Q: The target is non-structural protein 7 of the SARS coronavirus: SNASKMSDVKCTSVVLLSVLQQLRVESSSKLWAQCVQLHNDILLAKDTTEAFEKMVSLLSVLLSMQGAVDINKLCEEMLDNRATLQ

The starting design is a 91-residue minibinder: SREQARRIIELLRELPGWDDERIRRFIEESREAAERGEGDEEVLRIFFRMLDPFADQLTAADILLAFRAVLRFLQVWRRGELDLLEEALEE

Co-folded model of the target and the binder:
Amino acid sequence: SNASKMSDVKCTSVVLLSVLQQLRVESSSKLWAQCVQLHNDILLAKDTTEAFEKMVSLLSVLLSMQGAVDINKLCEEMLDNRATLQ
Amino acid sequence: SREQARRIIELLRELPGWDDERIRRFIEESREAAERGEGDEEVLRIFFRMLDPFADQLTAADILLAFRAVLRFLQVWRRGELDLLEEALEE
Repeated sequence: SNASKMSDVKCTSVVLLSVLQQLRVESSSKLWAQCVQLHNDILLAKDTTEAFEKMVSLLSVLLSMQGAVDINKLCEEMLDNRATLQ
Repeated sequence: SREQARRIIELLRELPGWDDERIRRFIEESREAAERGEGDEEVLRIFFRMLDPFADQLTAADILLAFRAVLRFLQVWRRGELDLLEEALEE
């Protein structure tokens, strides 16, 4: 259902934010504020289309900080956290 | 690298609704974006637009897999190595 689908989308955003903290992205206060805002936008999204648009923005912000986010490490950590989502 | 390209194709094939035709279309649209001088955000938009029709079938684990797949795809795309992805797809 749509409610169940949105719950999965929101859980994923929580996991992503948690992984970003593990990678110390929060130490860049401007980048972190953008990530938190986009995370909150995902939580308030009406449907998956809106949520995905915000996910695009969030990932774009992460990629725009050359050297601030290690993509290999991010992918590795997301894999490590997969089991908690079931 | 050729090994990385194979792993990306494997990840993409695990996504609900992503058959080889859809993967090929994603590669082609991403190539066209590069030819227009677009950046990472355009590739991400293309990817999520192509994922959205299957959103009701995605678990949270599928979405994390999708993040991993598109981020790895971008590494190859940035290097101009989409031909490796096409080769891996045809294997």

Where do they meet?

A: Binder helix 3 lies against target Phe52, Val56, Leu59 and Ser60. Helix 4 covers a largely hydrophobic surface including target Met55, Leu63, Cys75 and Met78, with Arg82 alongside. All structures and effects on binding here are a model's predictions, untested by experiment.

Q: What happens with valine in place of the binder's Phe48?

A: That is predicted to be strongly deleterious. The ring on helix 3 rests against target Phe52, Val56 and Leu59, and the mutant cannot be placed reliably on the target. Valine is probably too short to span that patch.

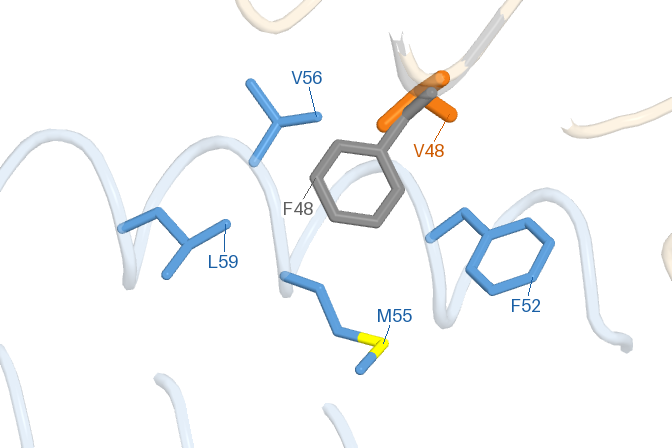
Valine (orange) in place of binder Phe48 (gray), with target Phe52, Met55, Val56 and Leu59 in blue. These views use one predicted model apiece and draw its polar contacts as dashes; the text goes by what most predictions agree on, which may be fewer bonds.

Q: And aspartate in place of Leu65?

A: This change is predicted to be strongly beneficial. The leucine on helix 4 has no consistent partner, whereas aspartate forms a salt bridge with target Arg82, which likely explains the gain. This mutant becomes the current lead.

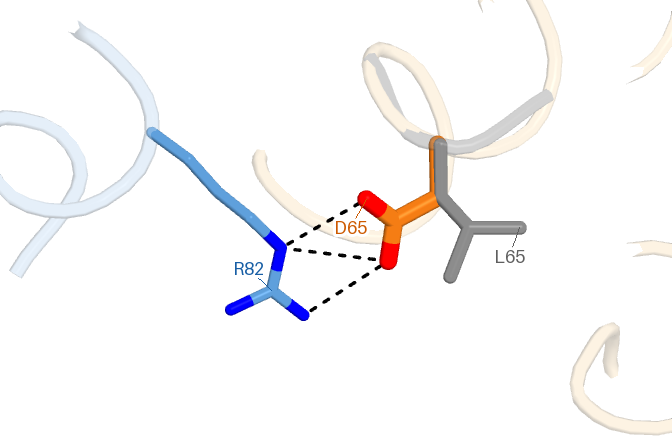
Aspartate in place of binder Leu65, with target Arg82.

Q: What about alanine in place of both Asp65 and Leu71, with methionine in place of Arg72?

A: Together they are predicted to be highly deleterious, and no dependable complex emerges. The replaced side chains supplied the salt bridge, hydrophobic contact with target Leu63, Leu74 and Cys75, and a hydrogen bond to target Asn72. Any of these losses could contribute.

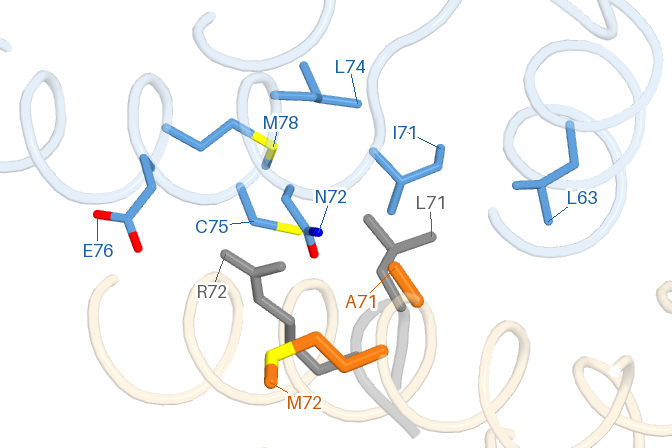
Alanine and methionine in place of binder Leu71 and Arg72, with target Leu63, Asn72, Leu74 and Cys75.

Q: Suppose the only change is valine in place of Leu71?

A: It too is predicted to be strongly deleterious. Valine keeps target Cys75 and meets Ile71 but no longer reaches Leu63 or Leu74. Both side chains are hydrophobic, so leucine's length seems important, as may its greater tendency to form helices.

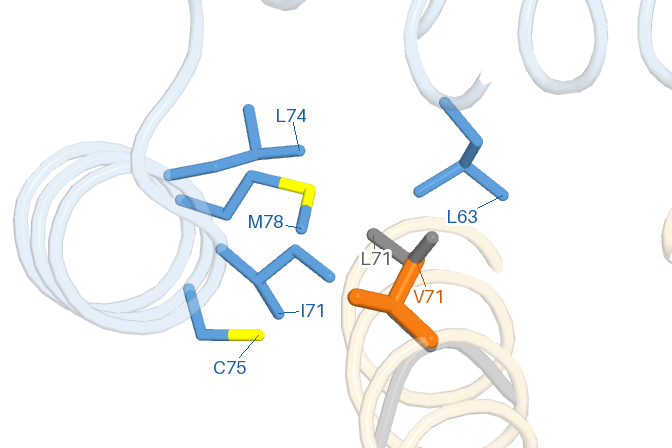
Valine in place of binder Leu71, with target Leu63, Ile71, Leu74 and Cys75.

Q: How about histidine in place of Glu41, tryptophan in place of Leu58 and aspartate in place of Ala61?

A: A large deleterious effect is predicted. Histidine adds contact with target Val56, tryptophan in the loop only grazes target Asp8, and aspartate stays against target Arg82 without a salt bridge. Binder Asp52 and Ala55 lose some packing, suggesting a disturbed loop, though no single change can be blamed.

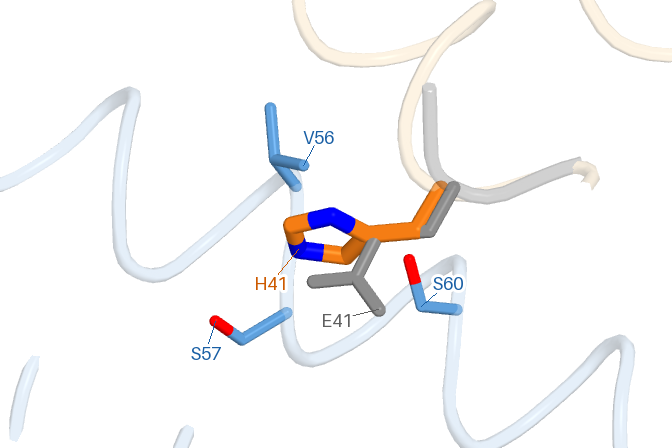
Histidine in place of binder Glu41, with target Val56, Ser57 and Ser60.

Q: And valine in place of Glu41, alone?

A: The prediction is neutral. Either residue touches target Ser60, so the negative charge appears dispensable. The current lead keeps glutamate.

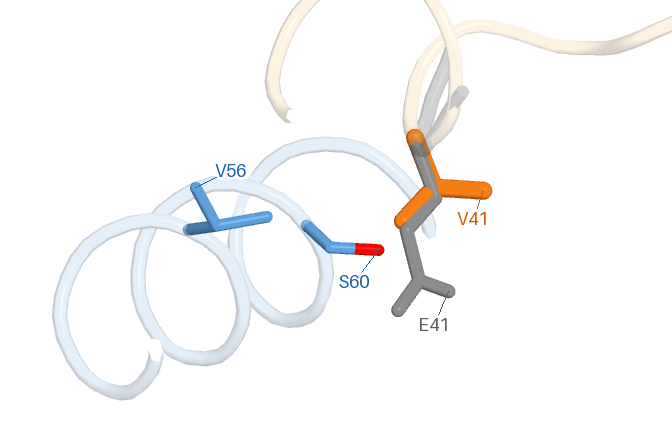
Valine in place of binder Glu41, with target Val56 and Ser60.

Q: What does leucine in place of Arg45 do?

A: It is predicted to be neutral and is not kept. Leucine settles against target Val56, which arginine only brushes, but binder Leu44 loses target Ser60. The small shifts may offset each other.

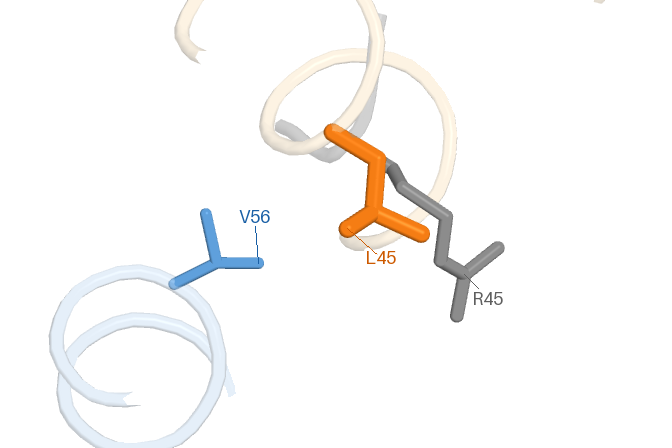
Leucine in place of binder Arg45, with target Val56.

Q: What of tyrosine in place of Phe48, tryptophan in place of Leu51 and lysine in place of Phe67?

A: This mutant is predicted to be severely deleterious, with no credible bound arrangement. Binder Phe48 and Leu51 share target Phe52, while binder Phe67 nestles among target Thr12, Leu16, Met55, Leu59 and Met78. Burying a charge there is probably costly, but the other two changes could also crowd the interface.

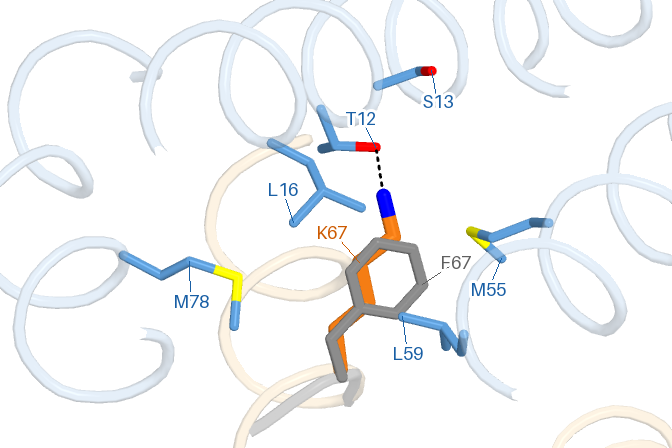
Lysine in place of binder Phe67, with target Thr12, Leu16, Met55, Leu59 and Met78.

Q: And arginine in place of Glu41, with valine in place of both Arg68 and Leu74?

A: The combination is predicted to be beneficial, and all three changes join Asp65 in the current lead. Arg41 reaches target Val56 and hydrogen bonds to Ser57. Val68 retains target Cys75 and Leu79 while removing a positive charge near target Arg82. Val74 sits more firmly against target Leu63. Reduced repulsion is a plausible contributor, but the credit cannot be divided.

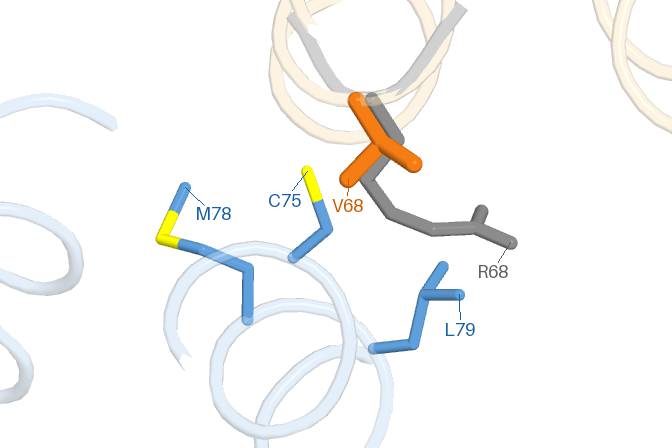
Valine in place of binder Arg68, with target Cys75, Met78 and Leu79.

Q: How does serine in place of Ile63 fare?

A: It is predicted to be strongly deleterious. The isoleucine on helix 4 fits against target Val9, Thr12 and Met55, and with serine the binder's position becomes uncertain. A small polar group presumably leaves that space unfilled.

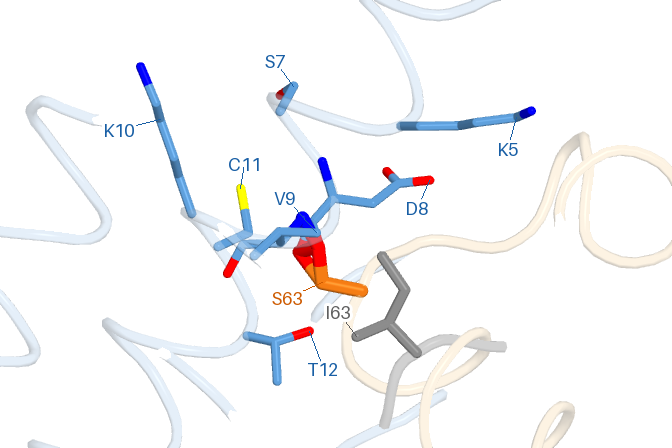
Serine in place of binder Ile63, with target Asp8, Val9 and Thr12.

Q: What about tyrosine in place of Arg41?

A: A neutral effect is predicted, so arginine stays. Tyrosine keeps target Val56 but gives up Ser60 and the hydrogen bond to Ser57, which suggests that bond is worth little.

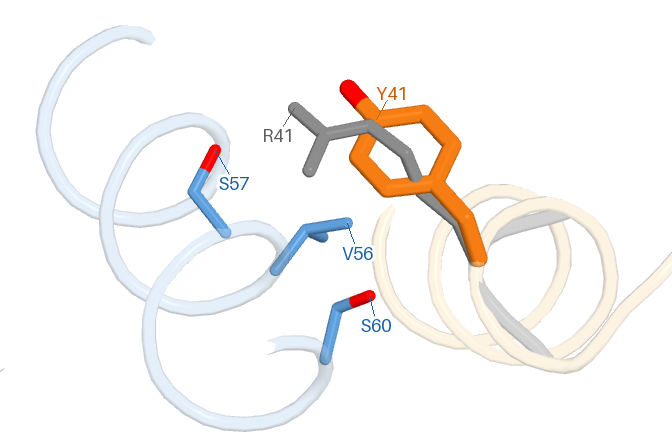
Tyrosine in place of binder Arg41, with target Val56, Ser57 and Ser60.

Q: And tryptophan in place of Leu44, tyrosine in place of Leu51 and lysine in place of Leu58?

A: These are predicted to be highly deleterious as a set. Tryptophan loses target Ser60 and Leu63, tyrosine leaves target Phe52, and binder Phe48 parts from target Met55 and Leu59. Lys58 gains a backbone hydrogen bond with target Lys5, apparently too little to repay the lost packing.

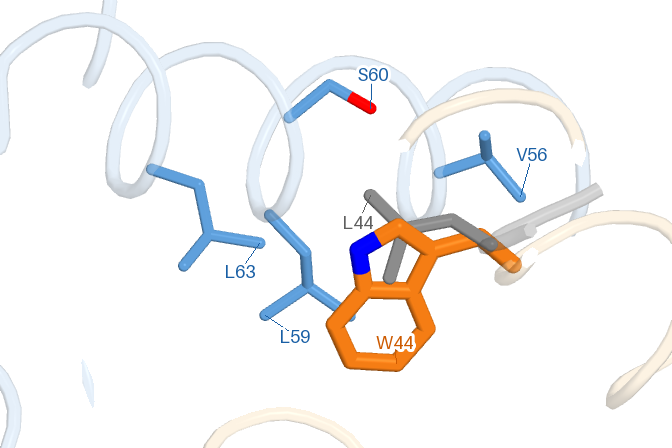
Tryptophan in place of binder Leu44, with target Val56, Leu59, Ser60 and Leu63.

Q: What follows from leucine in place of Asp52?

A: This one is predicted to be neutral. Leucine cannot hydrogen bond to target Thr49, but still touches it and Phe52, and adds Thr48. Packing may compensate for the polar bond. Aspartate remains.

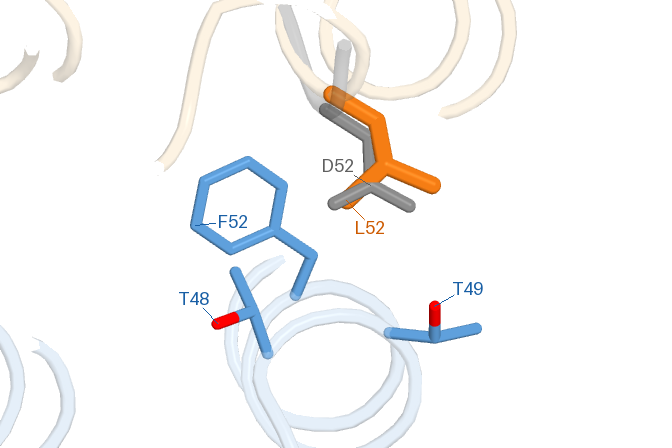
Leucine in place of binder Asp52, with target Thr48, Thr49 and Phe52.

Q: How about serine in place of both Ala34 and Asp65, with leucine in place of Arg72?

A: Overall they are predicted to be neutral, and none is carried forward. Position 34, on helix 2, has no stable target contact, and Leu72 touches target Cys75 as arginine did. Ser65 hydrogen bonds to target Arg82 while binder Glu14 takes over the salt bridge, perhaps covering for the missing aspartate.

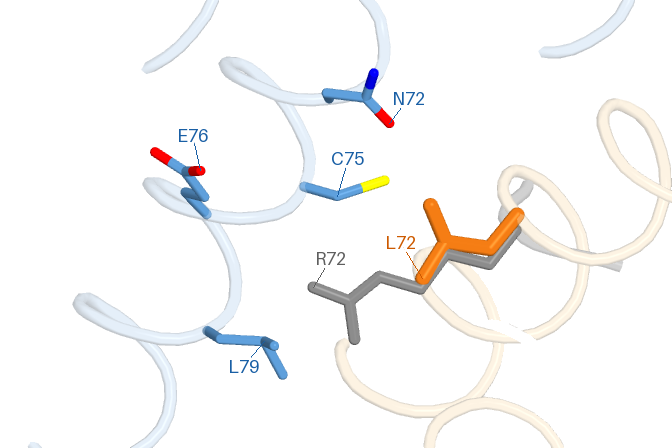
Leucine in place of binder Arg72, with target Asn72, Cys75, Glu76 and Leu79.

Q: What does tyrosine in place of Leu51 do by itself?

A: It is predicted to be deleterious. Its contact with target Phe52 disappears, as do binder Asp52's hydrogen bond to target Thr49 and binder Ala55's contact with target Thr48. The larger ring seems to fit poorly at this end of helix 3.

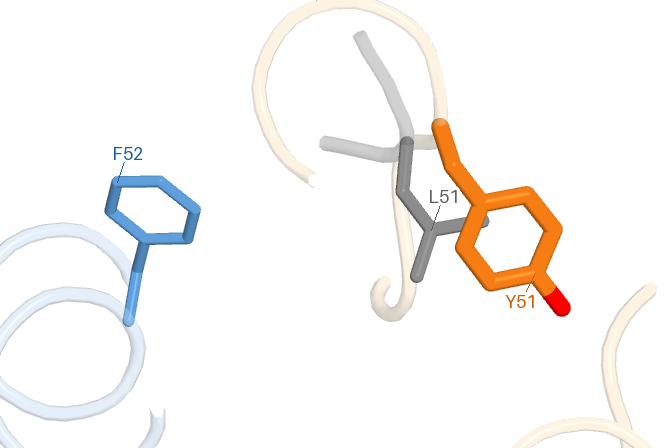
Tyrosine in place of binder Leu51, with target Phe52.

Q: And tryptophan in place of Val68?

A: The prediction is strongly deleterious. Both residues touch target Cys75 and Leu79, while binder Leu64 trades target Leu79 for Thr12. Crowding is possible, but the contacts do not explain so large an effect.

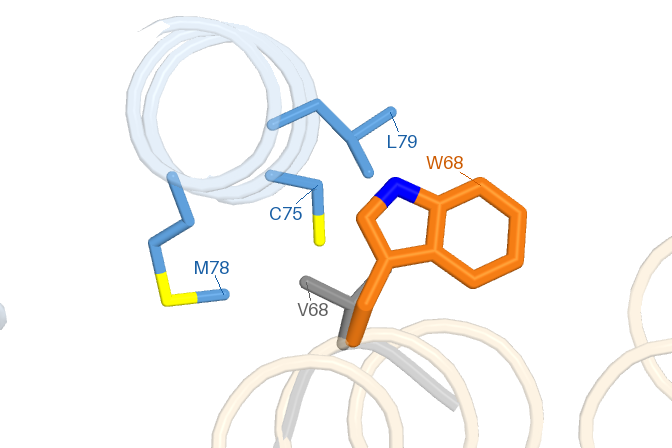
Tryptophan in place of binder Val68, with target Cys75, Met78 and Leu79.

Q: What about tyrosine in place of Asp56?

A: That is predicted to be neutral, leaving the current lead unchanged. This loop position loses its salt bridge to target Lys5 but still lies against it, so the charge pair appears optional.

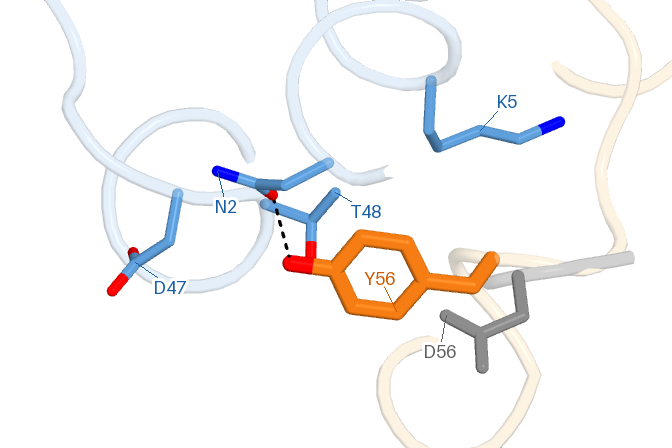
Tyrosine in place of binder Asp56, with target Asn2, Lys5, Asp47 and Thr48.

Q: And tyrosine in place of Arg45?

A: Again the prediction is neutral, and arginine is retained. Both merely skim target Val56, so the ring seems to add little.

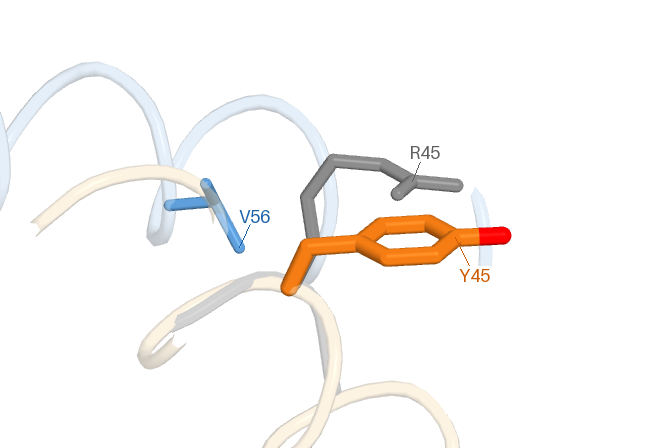
Tyrosine in place of binder Arg45, with target Val56.

Q: What happens with valine in place of Arg78?

A: It is predicted to be neutral and is not adopted. Arginine touches target Leu63 and hydrogen bonds to its backbone, while valine makes no lasting contact. Those interactions apparently contribute little.

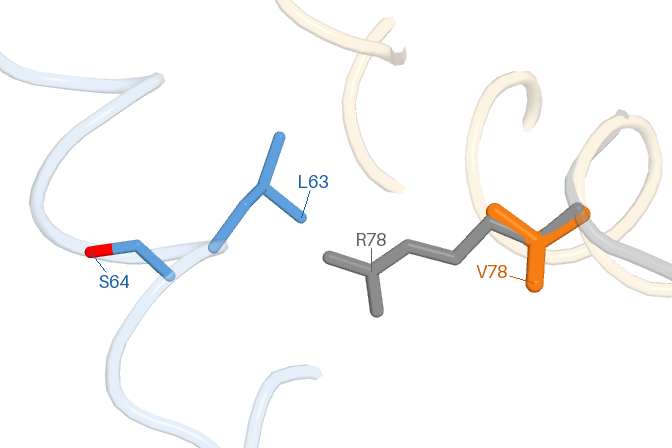
Valine in place of binder Arg78, with target Leu63 and Ser64.

Q: Which design ranks best overall?

A: The one carrying Arg41, Asp65, Val68 and Val74, which has a confidently modelled interface and is predicted to be far better than the start: SREQARRIIELLRELPGWDDERIRRFIEESREAAERGEGDREVLRIFFRMLDPFADQLTAADILDAFVAVLRFVQVWRRGELDLLEEALEE

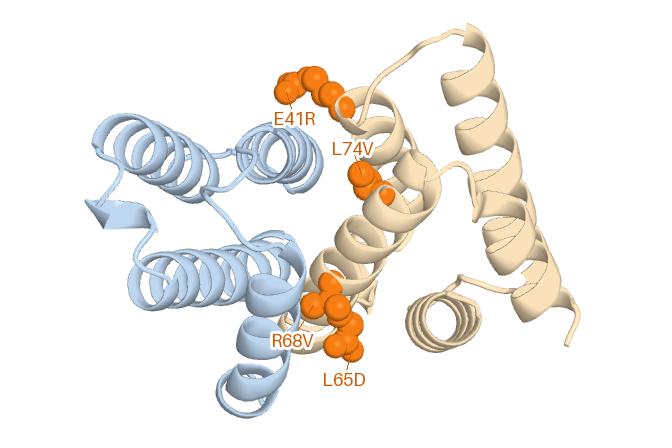
The whole final complex, with the target pale blue, the binder pale orange and side chains that differ from the start as orange spheres.

Q: What does this target want from a binder?

A: The predictions favor a closely fitted hydrophobic core. The clearest cases are binder Phe48 against target Phe52, Val56 and Leu59, binder Ile63 against target Val9, Thr12 and Met55, and binder Leu71 against target Leu63 and Cys75. Binder Leu51 also helps, against target Phe52. Binder Leu44 and Phe67 look important too, although they change only in combinations.

Near target Arg82, the predictions favor an acidic partner such as binder Asp65, and probably a compact, uncharged residue at binder position 68. Binder positions 41, 45, 52, 56 and 78 tolerate the single changes examined. The things to avoid are shortening the core side chains, putting bulky rings at 51 or 68 and, less certainly, burying a charge at 67.